A binder for this Peptidase S24-like protein from Bacillota faces a chemically mixed site. Strands and loops present greasy side chains, charged groups and backbone atoms close together, and any polar group that a binder covers needs a new partner to replace the water it loses. All structures and binding outcomes here are predictions from modelling, not measurements.

The target sequence: MGKVQLEELERNGFYMSVPKGVSMKPMIFNKQGIVEIRKLEQRARRYDVVLYVRGEQGVLHRVLHVKDDHYVILGDNCWRLEYVPFDDVKGIATRFYRKGKWYDVDNTGYKIYYHIWADFAFIKIPVFYVRDRSKAVLRRIFKRKRKEAAA

The starting binder, a 64-residue minibinder: NYKDIIEEMAKALHKAYGDDDDDDDDDDEEYYKKAQKLAKKFLKKYPGLDPKKIMAFLMDPIVV

Computed backbone of the complex, before any changes:
């Protein structure tokens, strides 16, 4: 997470930025749209999308569970769970601009979407694990064949 | 208004960059080159905008 992001959250209580990456597809697409993030003022809840610190990087993913001293977090397009201490979560998504339309996090269609995604995570995790493992294997094969052809 | 200008900037960035597949591993340098070019364009088009806010919006994307 950049120092500017933290300063804007602390000073203004909110921050808007372009998303970069694919981990929150199909809610948010790479380098498309806008996400509005506000300073986290109280314990985040299941289904909330939160901005948290991962090393020196800020990451925006969904809370799957709230435990006694940490969140269990899972990206919408991911299978890998993360266990994030409460103090590492700095912000919460409140609105997003997606395909020409603004959505509040209270939008009914969005609520249906994230209930399905989070409530059926036990199915999503193994399916996305196999998907991503298969992609990784195919990428390694194609990189070898491209190097052999170029040589 | 600022919200409408931010929407215009996001659309311009998407048009200039396009949809990438997951296997197109563009480096961050290409993103920042395009973002910097767009920031200069929008500051010239809308001279009342705060340069710090425009640079933060375009040059410090949220990782997802």
């Amino acid at each position: 997470m950049g120092k500017v992001q933290l300063e804007e959250l602390e000073r203004n209580g909110f921050y808007m930025s372009v998303p970069k990456g694919v981990s929150m597809k199909p809610m948010i697409f790479n380098k498309q749209g806008i996400v509005e993030i506000r300073k986290l003022e109280q314990r985040a809840r299941r289904y909330d999308v939160v901005l948290y610190v991962r090393g020196e990087q800020g990451v925006l993913h969904r809370v799957l569970h709230v435990k006694d001293d940490h969140y269990v977090i899972l990206g919408d397009n991911c299978w890998r769970l993360e266990y994030v201490p409460f103090d590492d979560v700095k912000g919460i998504a409140t609105r997003f601009y997606r395909k020409g339309k603004w959505y509040d996090v209270d939008n009914t269609g969005y609520k249906i979407y994230y209930h399905i995604w989070a409530d059926f995570a036990f199915i999503k995790i193994p399916v996305f694990y196999v998907r991503d493992r298969s992609k990784a294997v195919l990428r390694r094969i194609f990189k070898r064949k491209r190097k052999e052809a170029a040589a | 208004n600022y919200k409408d200008i931010i929407e215009e900037m996001a659309k311009a960035l998407h048009k200039a960059y396009g949809d990438d597949d997951d296997d197109d591993d563009d480096d961050d340098e290409e993103y920042y080159k395009k973002a910097q070019k767009l920031a200069k364009k929008f500051l010239k088009k809308y001279p009342g905008l705060d340069p710090k806010k425009i640079m933060a919006f375009l040059m410090d994307p949220i990782v997802v």

Each variant carries replacements in the binder and is compared with the parent, the best design up to that point.

## A10E+P61A

In the model, does A10E+P61A tighten or loosen the complex? It loosens it, and no reliable pose emerges. In the parent, A10 of the first helix rests on target I34, while P61 in the C-terminal tail touches target K20. A charge against isoleucine is plausibly costly, but the two replacements cannot be judged separately.

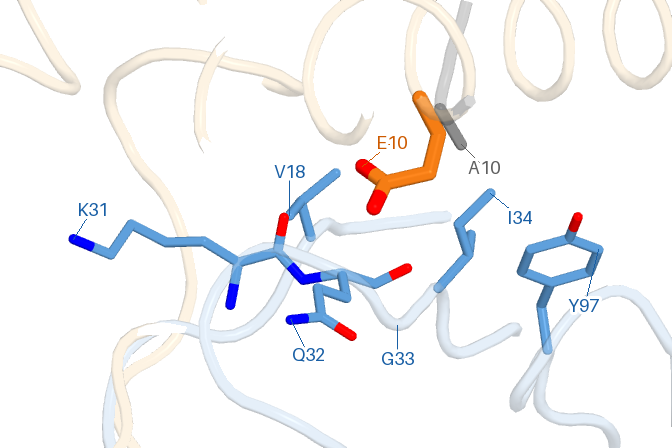
A10E near target V18, I34 and Y97, with the old side chain gray, the new one orange and target residues blue. Throughout, dashed lines are the polar contacts of just the one model drawn; the description keeps to bonds found in a majority of the models.

## H14Y+V63Y

Given H14Y+V63Y, would the binder be expected to hold on more firmly? Yes, and this variant becomes the parent. In the first helix, H14 touches only target Q32, whereas Y14 also reaches Y97, K99 and G100. In the tail, Y63 keeps valine's contacts with target Q57 and L60, adding contact with K20 and a backbone hydrogen bond with G58. Broader aromatic coverage may help, though either replacement could be responsible.

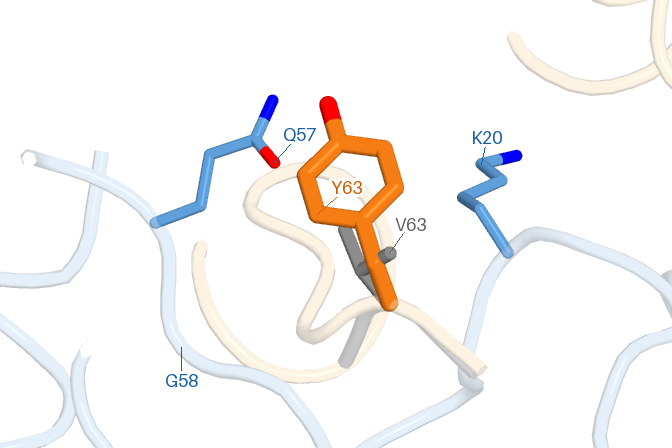
V63Y beside target K20, Q57 and G58.

## E7D+G18K

True or false: E7D+G18K weakens predicted binding. False, it strengthens it, and both replacements pass into the new parent. The shorter D7 trades a salt bridge with target R95 for a hydrogen bond to target W102. K18, in a loop, only grazes target Q32. Binder I6 and A10 gain contact with target I34, so the first helix may sit better.

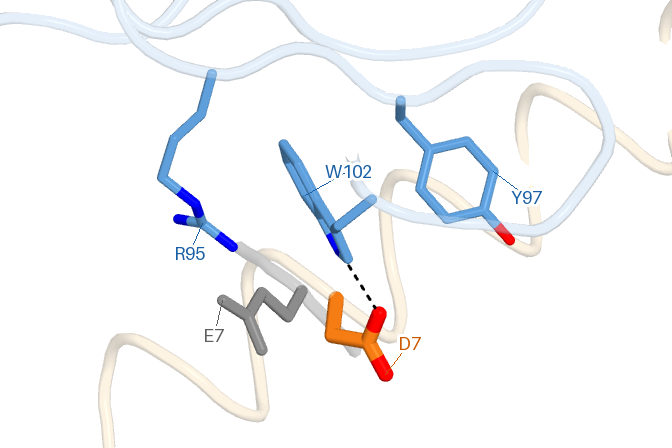
E7D among target R95, Y97 and W102.

## I6D+L58A

What does I6D+L58A do to the modelled complex? It loosens it. I6 lies against target I34 and W102, but D6 leaves both and touches M16. In the third helix, L58 barely reaches target V18, and A58 has no lasting contact. Lost hydrophobic packing at position 6 is a likely cause, although shortening L58 could also unsettle the binder's fold.

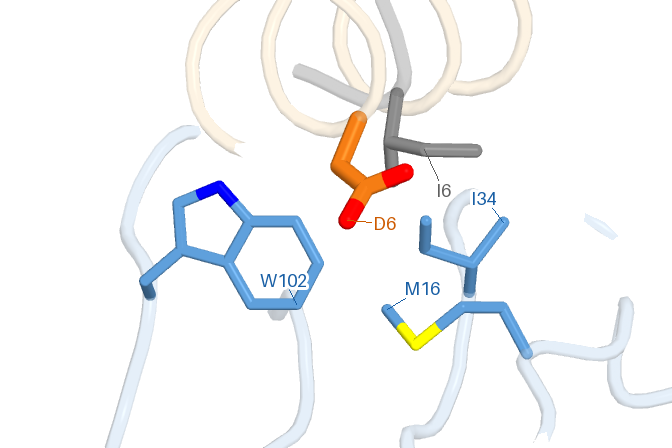
I6D near target M16, I34 and W102.

## L13Y+F57V

Would L13Y+F57V give a firmer predicted hold? No, about the same, so the parent stays. Y13 in the first helix keeps leucine's contact with target V18 but loses G33 and I34. V57 in the third helix still touches target M16 and I34, and a backbone hydrogen bond replaces phenylalanine's packing on V18. Position 57 apparently needs no ring, unless the replacements offset each other.

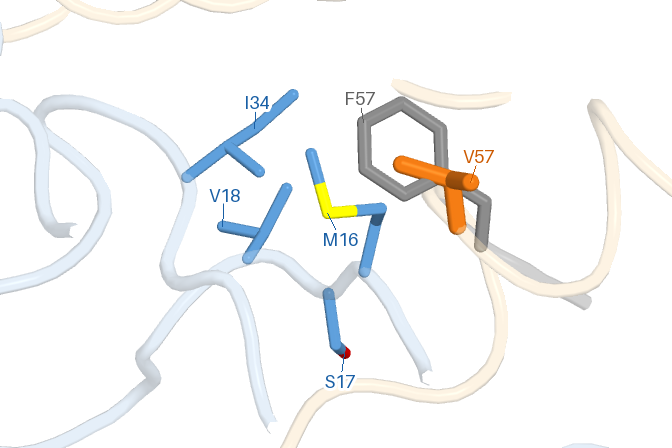
F57V beside target M16, S17, V18 and I34.

## A10E+I62N

True or false: A10E+I62N makes a weaker binder in the model. True, much weaker, with no trustworthy pose. In the parent, A10 meets target I34 and Y97, and I62 in the tail nestles among target Y15, S17, I37 and L60. Both replacements put polar groups into largely nonpolar surroundings, so either could be disruptive.

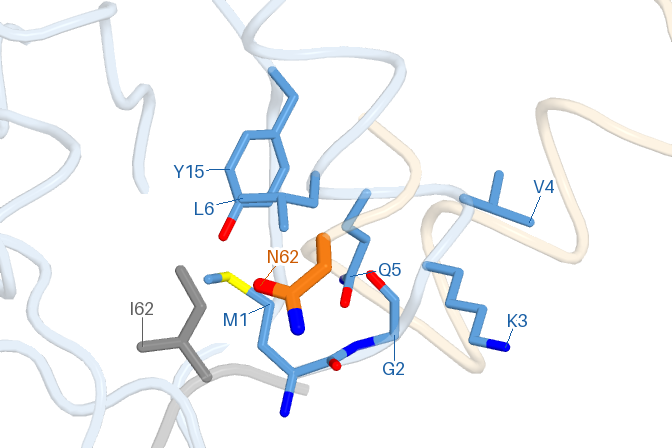
I62N near target V4, Q5, L6 and Y15, with the variant superimposed on the earlier design's pose.

## D26H+P61K

Is the computed complex tighter or looser with D26H+P61K? Neither, it is essentially unchanged. Loop residue D26 has no stable target contact, and H26 only brushes target K20. K61 gives up proline's packing on target V18 and K20 for glancing contact with Q5 and G58. Proline seems dispensable here, which points to A10E as the trouble in A10E+P61A.

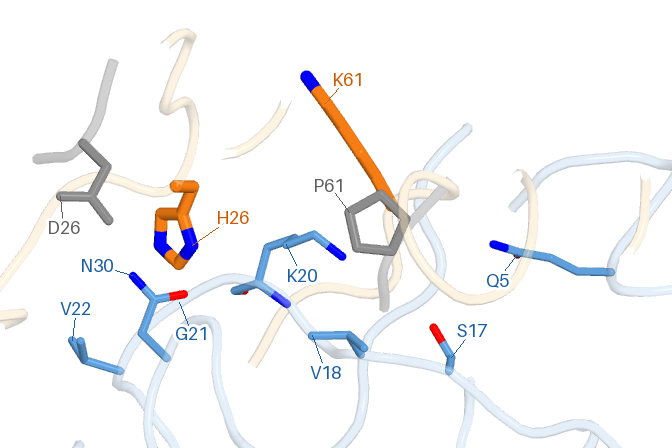
P61K and D26H with target Q5, V18, K20 and N30.

## I6A+D7E

With I6A+D7E, is the binder expected to grip more firmly? No, less firmly. E7 keeps the hydrogen bond to target W102, but A6, like D6 earlier, abandons target I34 and W102 for M16. Since alanine is uncharged, missing hydrophobic bulk could explain both results. However, this variant also reverses E7D, which may contribute.

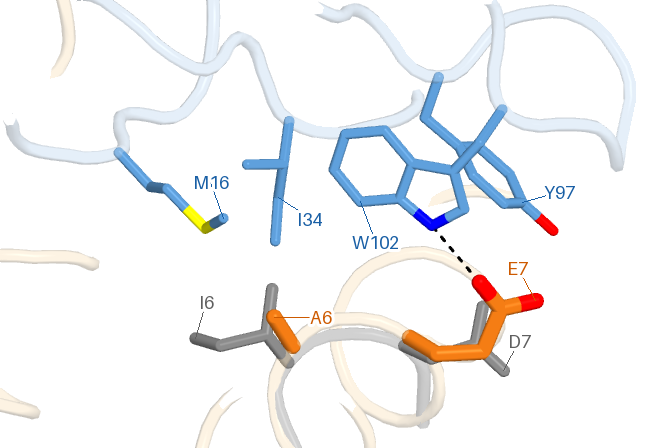
I6A and D7E near target M16, I34, Y97 and W102.

## A10F+L13E

True or false: A10F+L13E lowers predicted affinity. True, and by a large margin. Despite its size, F10 barely meets target V18 and I34 and loses alanine's contact with Y97. E13 retains only V18 of leucine's target partners, and binder I6 and D7 lose target W102. The ring may wedge the helix away, while glutamate is a poor match for a greasy patch.

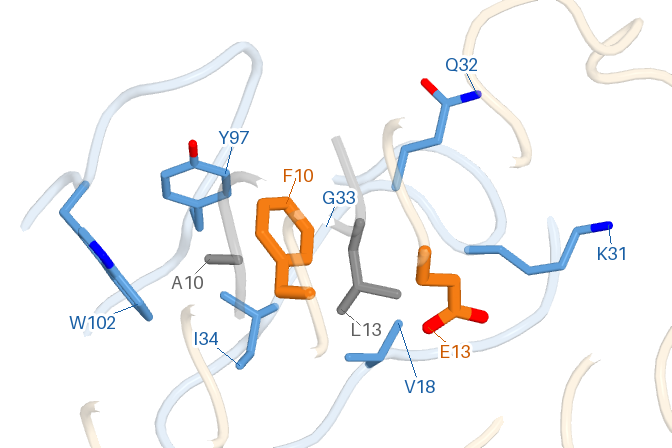
A10F and L13E facing target V18, G33, I34, Y97 and W102.

## D26E+Y63F

Does D26E+Y63F tighten the modelled complex or loosen it? It does neither. Position 26 stays clear of the target with either acid. F63 reproduces tyrosine's contact with target Q57 and its backbone hydrogen bonds with G58 and L60, suggesting that the hydroxyl adds little.

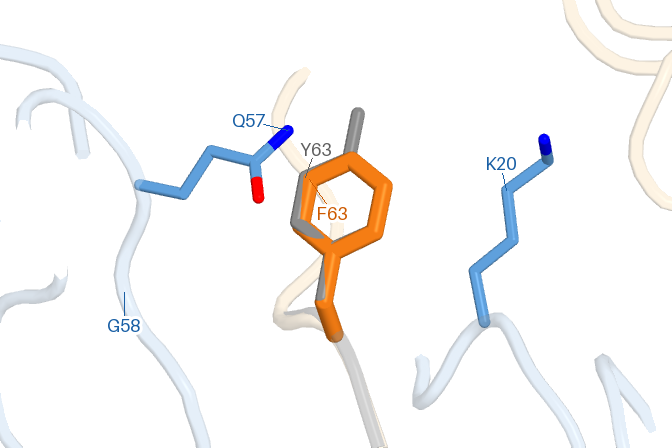
Y63F beside target K20, Q57 and G58.

## D23E+K53R

Would the binder hold more firmly in the model if it carried D23E+K53R? No, about as firmly as before. Loop position 23 moves from grazing target R139 to grazing V22 and K135. In the third helix, K53 forms a salt bridge with target E8, which R53 hardly touches. Both charges are preserved, and that particular bridge appears inessential.

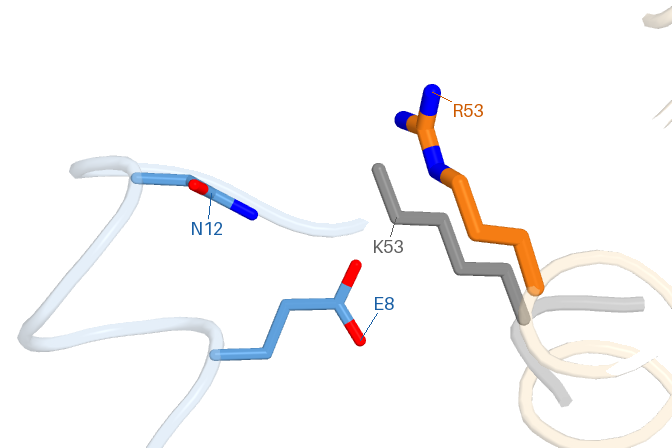
K53R near target E8 and N12.

## A10E+L13M

True or false: A10E+L13M weakens computed binding. True, severely, and the model finds no dependable pose. The parent's A10 and L13 together cover target V18, G33, I34 and Y97. Methionine is a mild substitute for leucine, and every variant with A10E has lost its pose, so a longer, charged side chain at position 10 is the stronger suspect.

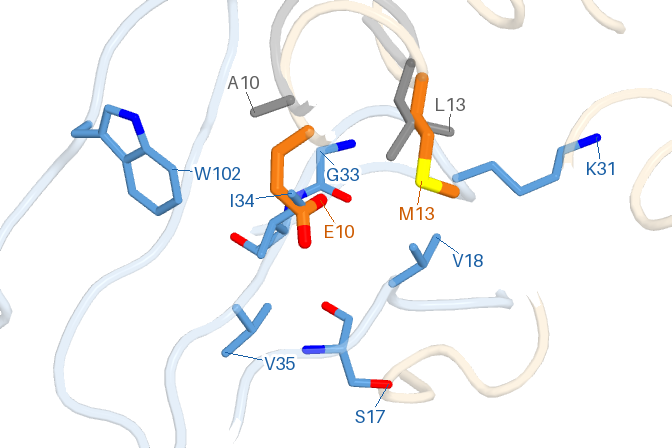
A10E and L13M near target V18, G33, I34 and W102, with the variant overlaid on the earlier design's pose.

## L13R+I62M

Is the predicted complex tightened or loosened by L13R+I62M? It is loosened. R13 gains a hydrogen bond to the backbone of target K31 but loses G33 and I34. M62 keeps its backbone pairing with target V18 and K20, yet swaps I37 and L60 for L51 and G58 and drops the hydrogen bond to S17. Y13 shed the same packing without a net penalty, so arginine's charge or methionine's fit may matter more.

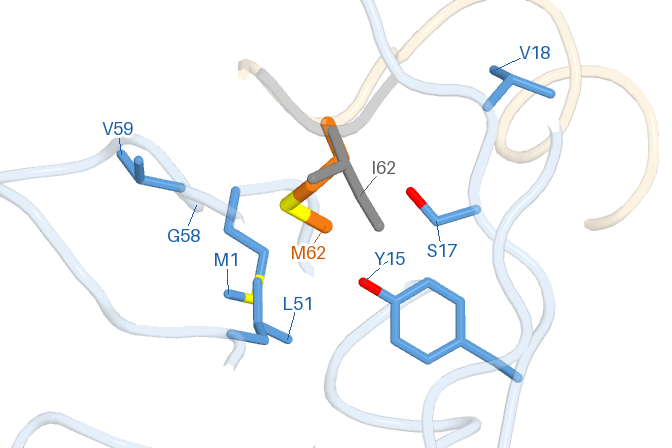
I62M among target Y15, S17, L51 and G58.

## I62L+Y63G

Should I62L+Y63G give a firmer hold, according to the model? No, it is much the same. L62 preserves isoleucine's hydrogen bonds and its contacts with target I37 and L60, while exchanging packing on Y15 and S17 for L51 and G58. G63 loses target Q57 but still pairs with the backbone of G58 and L60. Position 63 therefore seems to work mainly through its backbone.

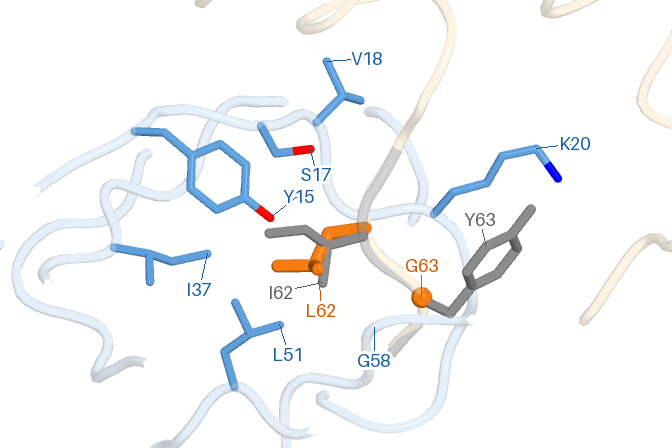
I62L and Y63G with target S17, K20, I37, L51 and G58.

## K18S+K53Y

True or false: K18S+K53Y reduces predicted binding. True, the binder becomes weaker. S18 skims target Q32 just as lysine does. Y53 still touches target E8 but cannot form a salt bridge. R53 also lacks that bridge without a net penalty, so the contacts do not fully explain this result. Removing positive charge from a very acidic binder may play a part.

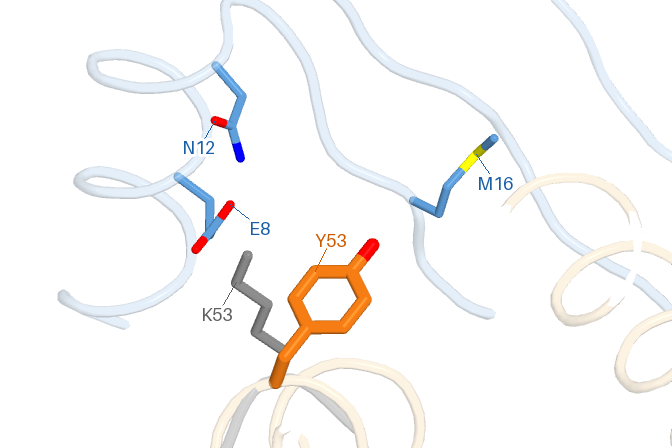
K53Y near target E8, N12 and M16.

## F57I+I62V

In the model, does F57I+I62V tighten or loosen the complex? It tightens it greatly, and this variant replaces the parent. I57 retains only M16 of phenylalanine's packing partners on the target, and forms a backbone hydrogen bond with V18. V62 keeps isoleucine's hydrogen bonds and its contacts with target S17, I37 and L60, while trading Y15 for P19. Binder D60 gains a hydrogen bond to target S17.

Compact, beta-branched side chains may let this segment settle against the target's strand. Yet the V18 and S17 bonds also appear with L13Y+F57V, which brings no predicted gain, so they cannot be the whole explanation, and neither replacement earns sole credit.

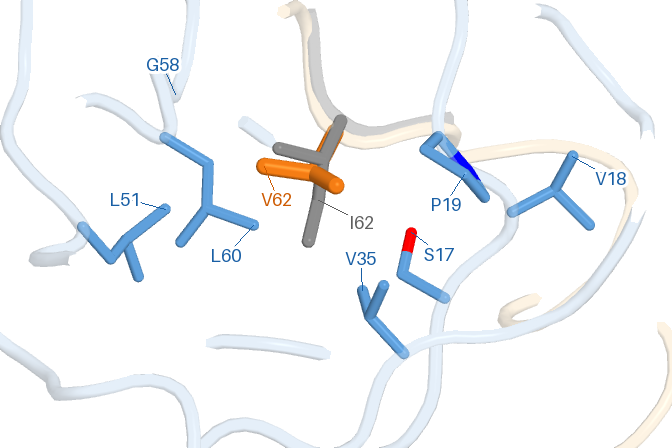
I62V among target S17, P19, L51 and L60.

## The resulting design

The best design overall carries E7D+H14Y+G18K+F57I+I62V+V63Y. It is predicted to bind far better than the starting binder, with a confidently modelled interface.

Its sequence: NYKDIIDEMAKALYKAYKDDDDDDDDDDEEYYKKAQKLAKKFLKKYPGLDPKKIMAILMDPVYV

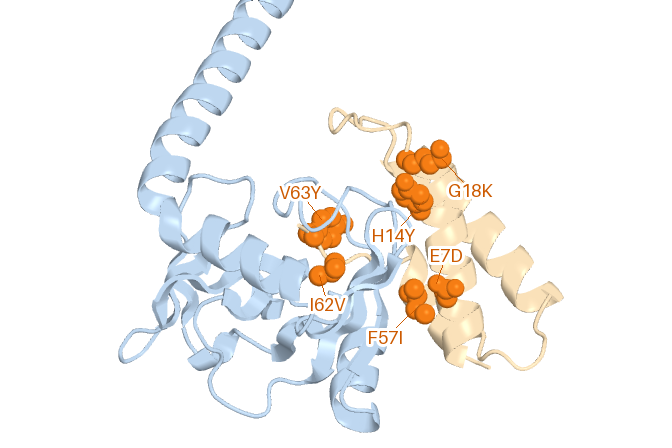
The whole final complex, with the target pale blue, the binder pale orange and side chains that differ from the start as orange spheres.

## What does this target want from a binder?

The predictions favor a first helix that fits closely over target I34, Y97 and W102. That means a substantial hydrophobic side chain at binder position 6, a small one at 10 and an uncharged one such as leucine at 13. D7 supplies a hydrogen bond to target W102, and Y14 covers the surface from target Q32 to G100.

They also favor a tail whose positions 62 to 64 form backbone hydrogen bonds with the target around V18, K20, S23, G58 and L60. Binder position 62 suits a branched aliphatic side chain against target I37 and L60, best of all valine paired with I57, while V64 rests on target P19 and M24. Around the edges, binder acids meet target K20 and K31, and a basic residue at 53 faces target E8. Binder positions 23, 26, 61 and 63 appear tolerant.

The replacements to avoid, on these paired comparisons, are above all charge or bulk at binder position 10, followed by a small or acidic residue at 6, charge at 13, asparagine or methionine at 62, and losing the lysines at 18 and 53 together.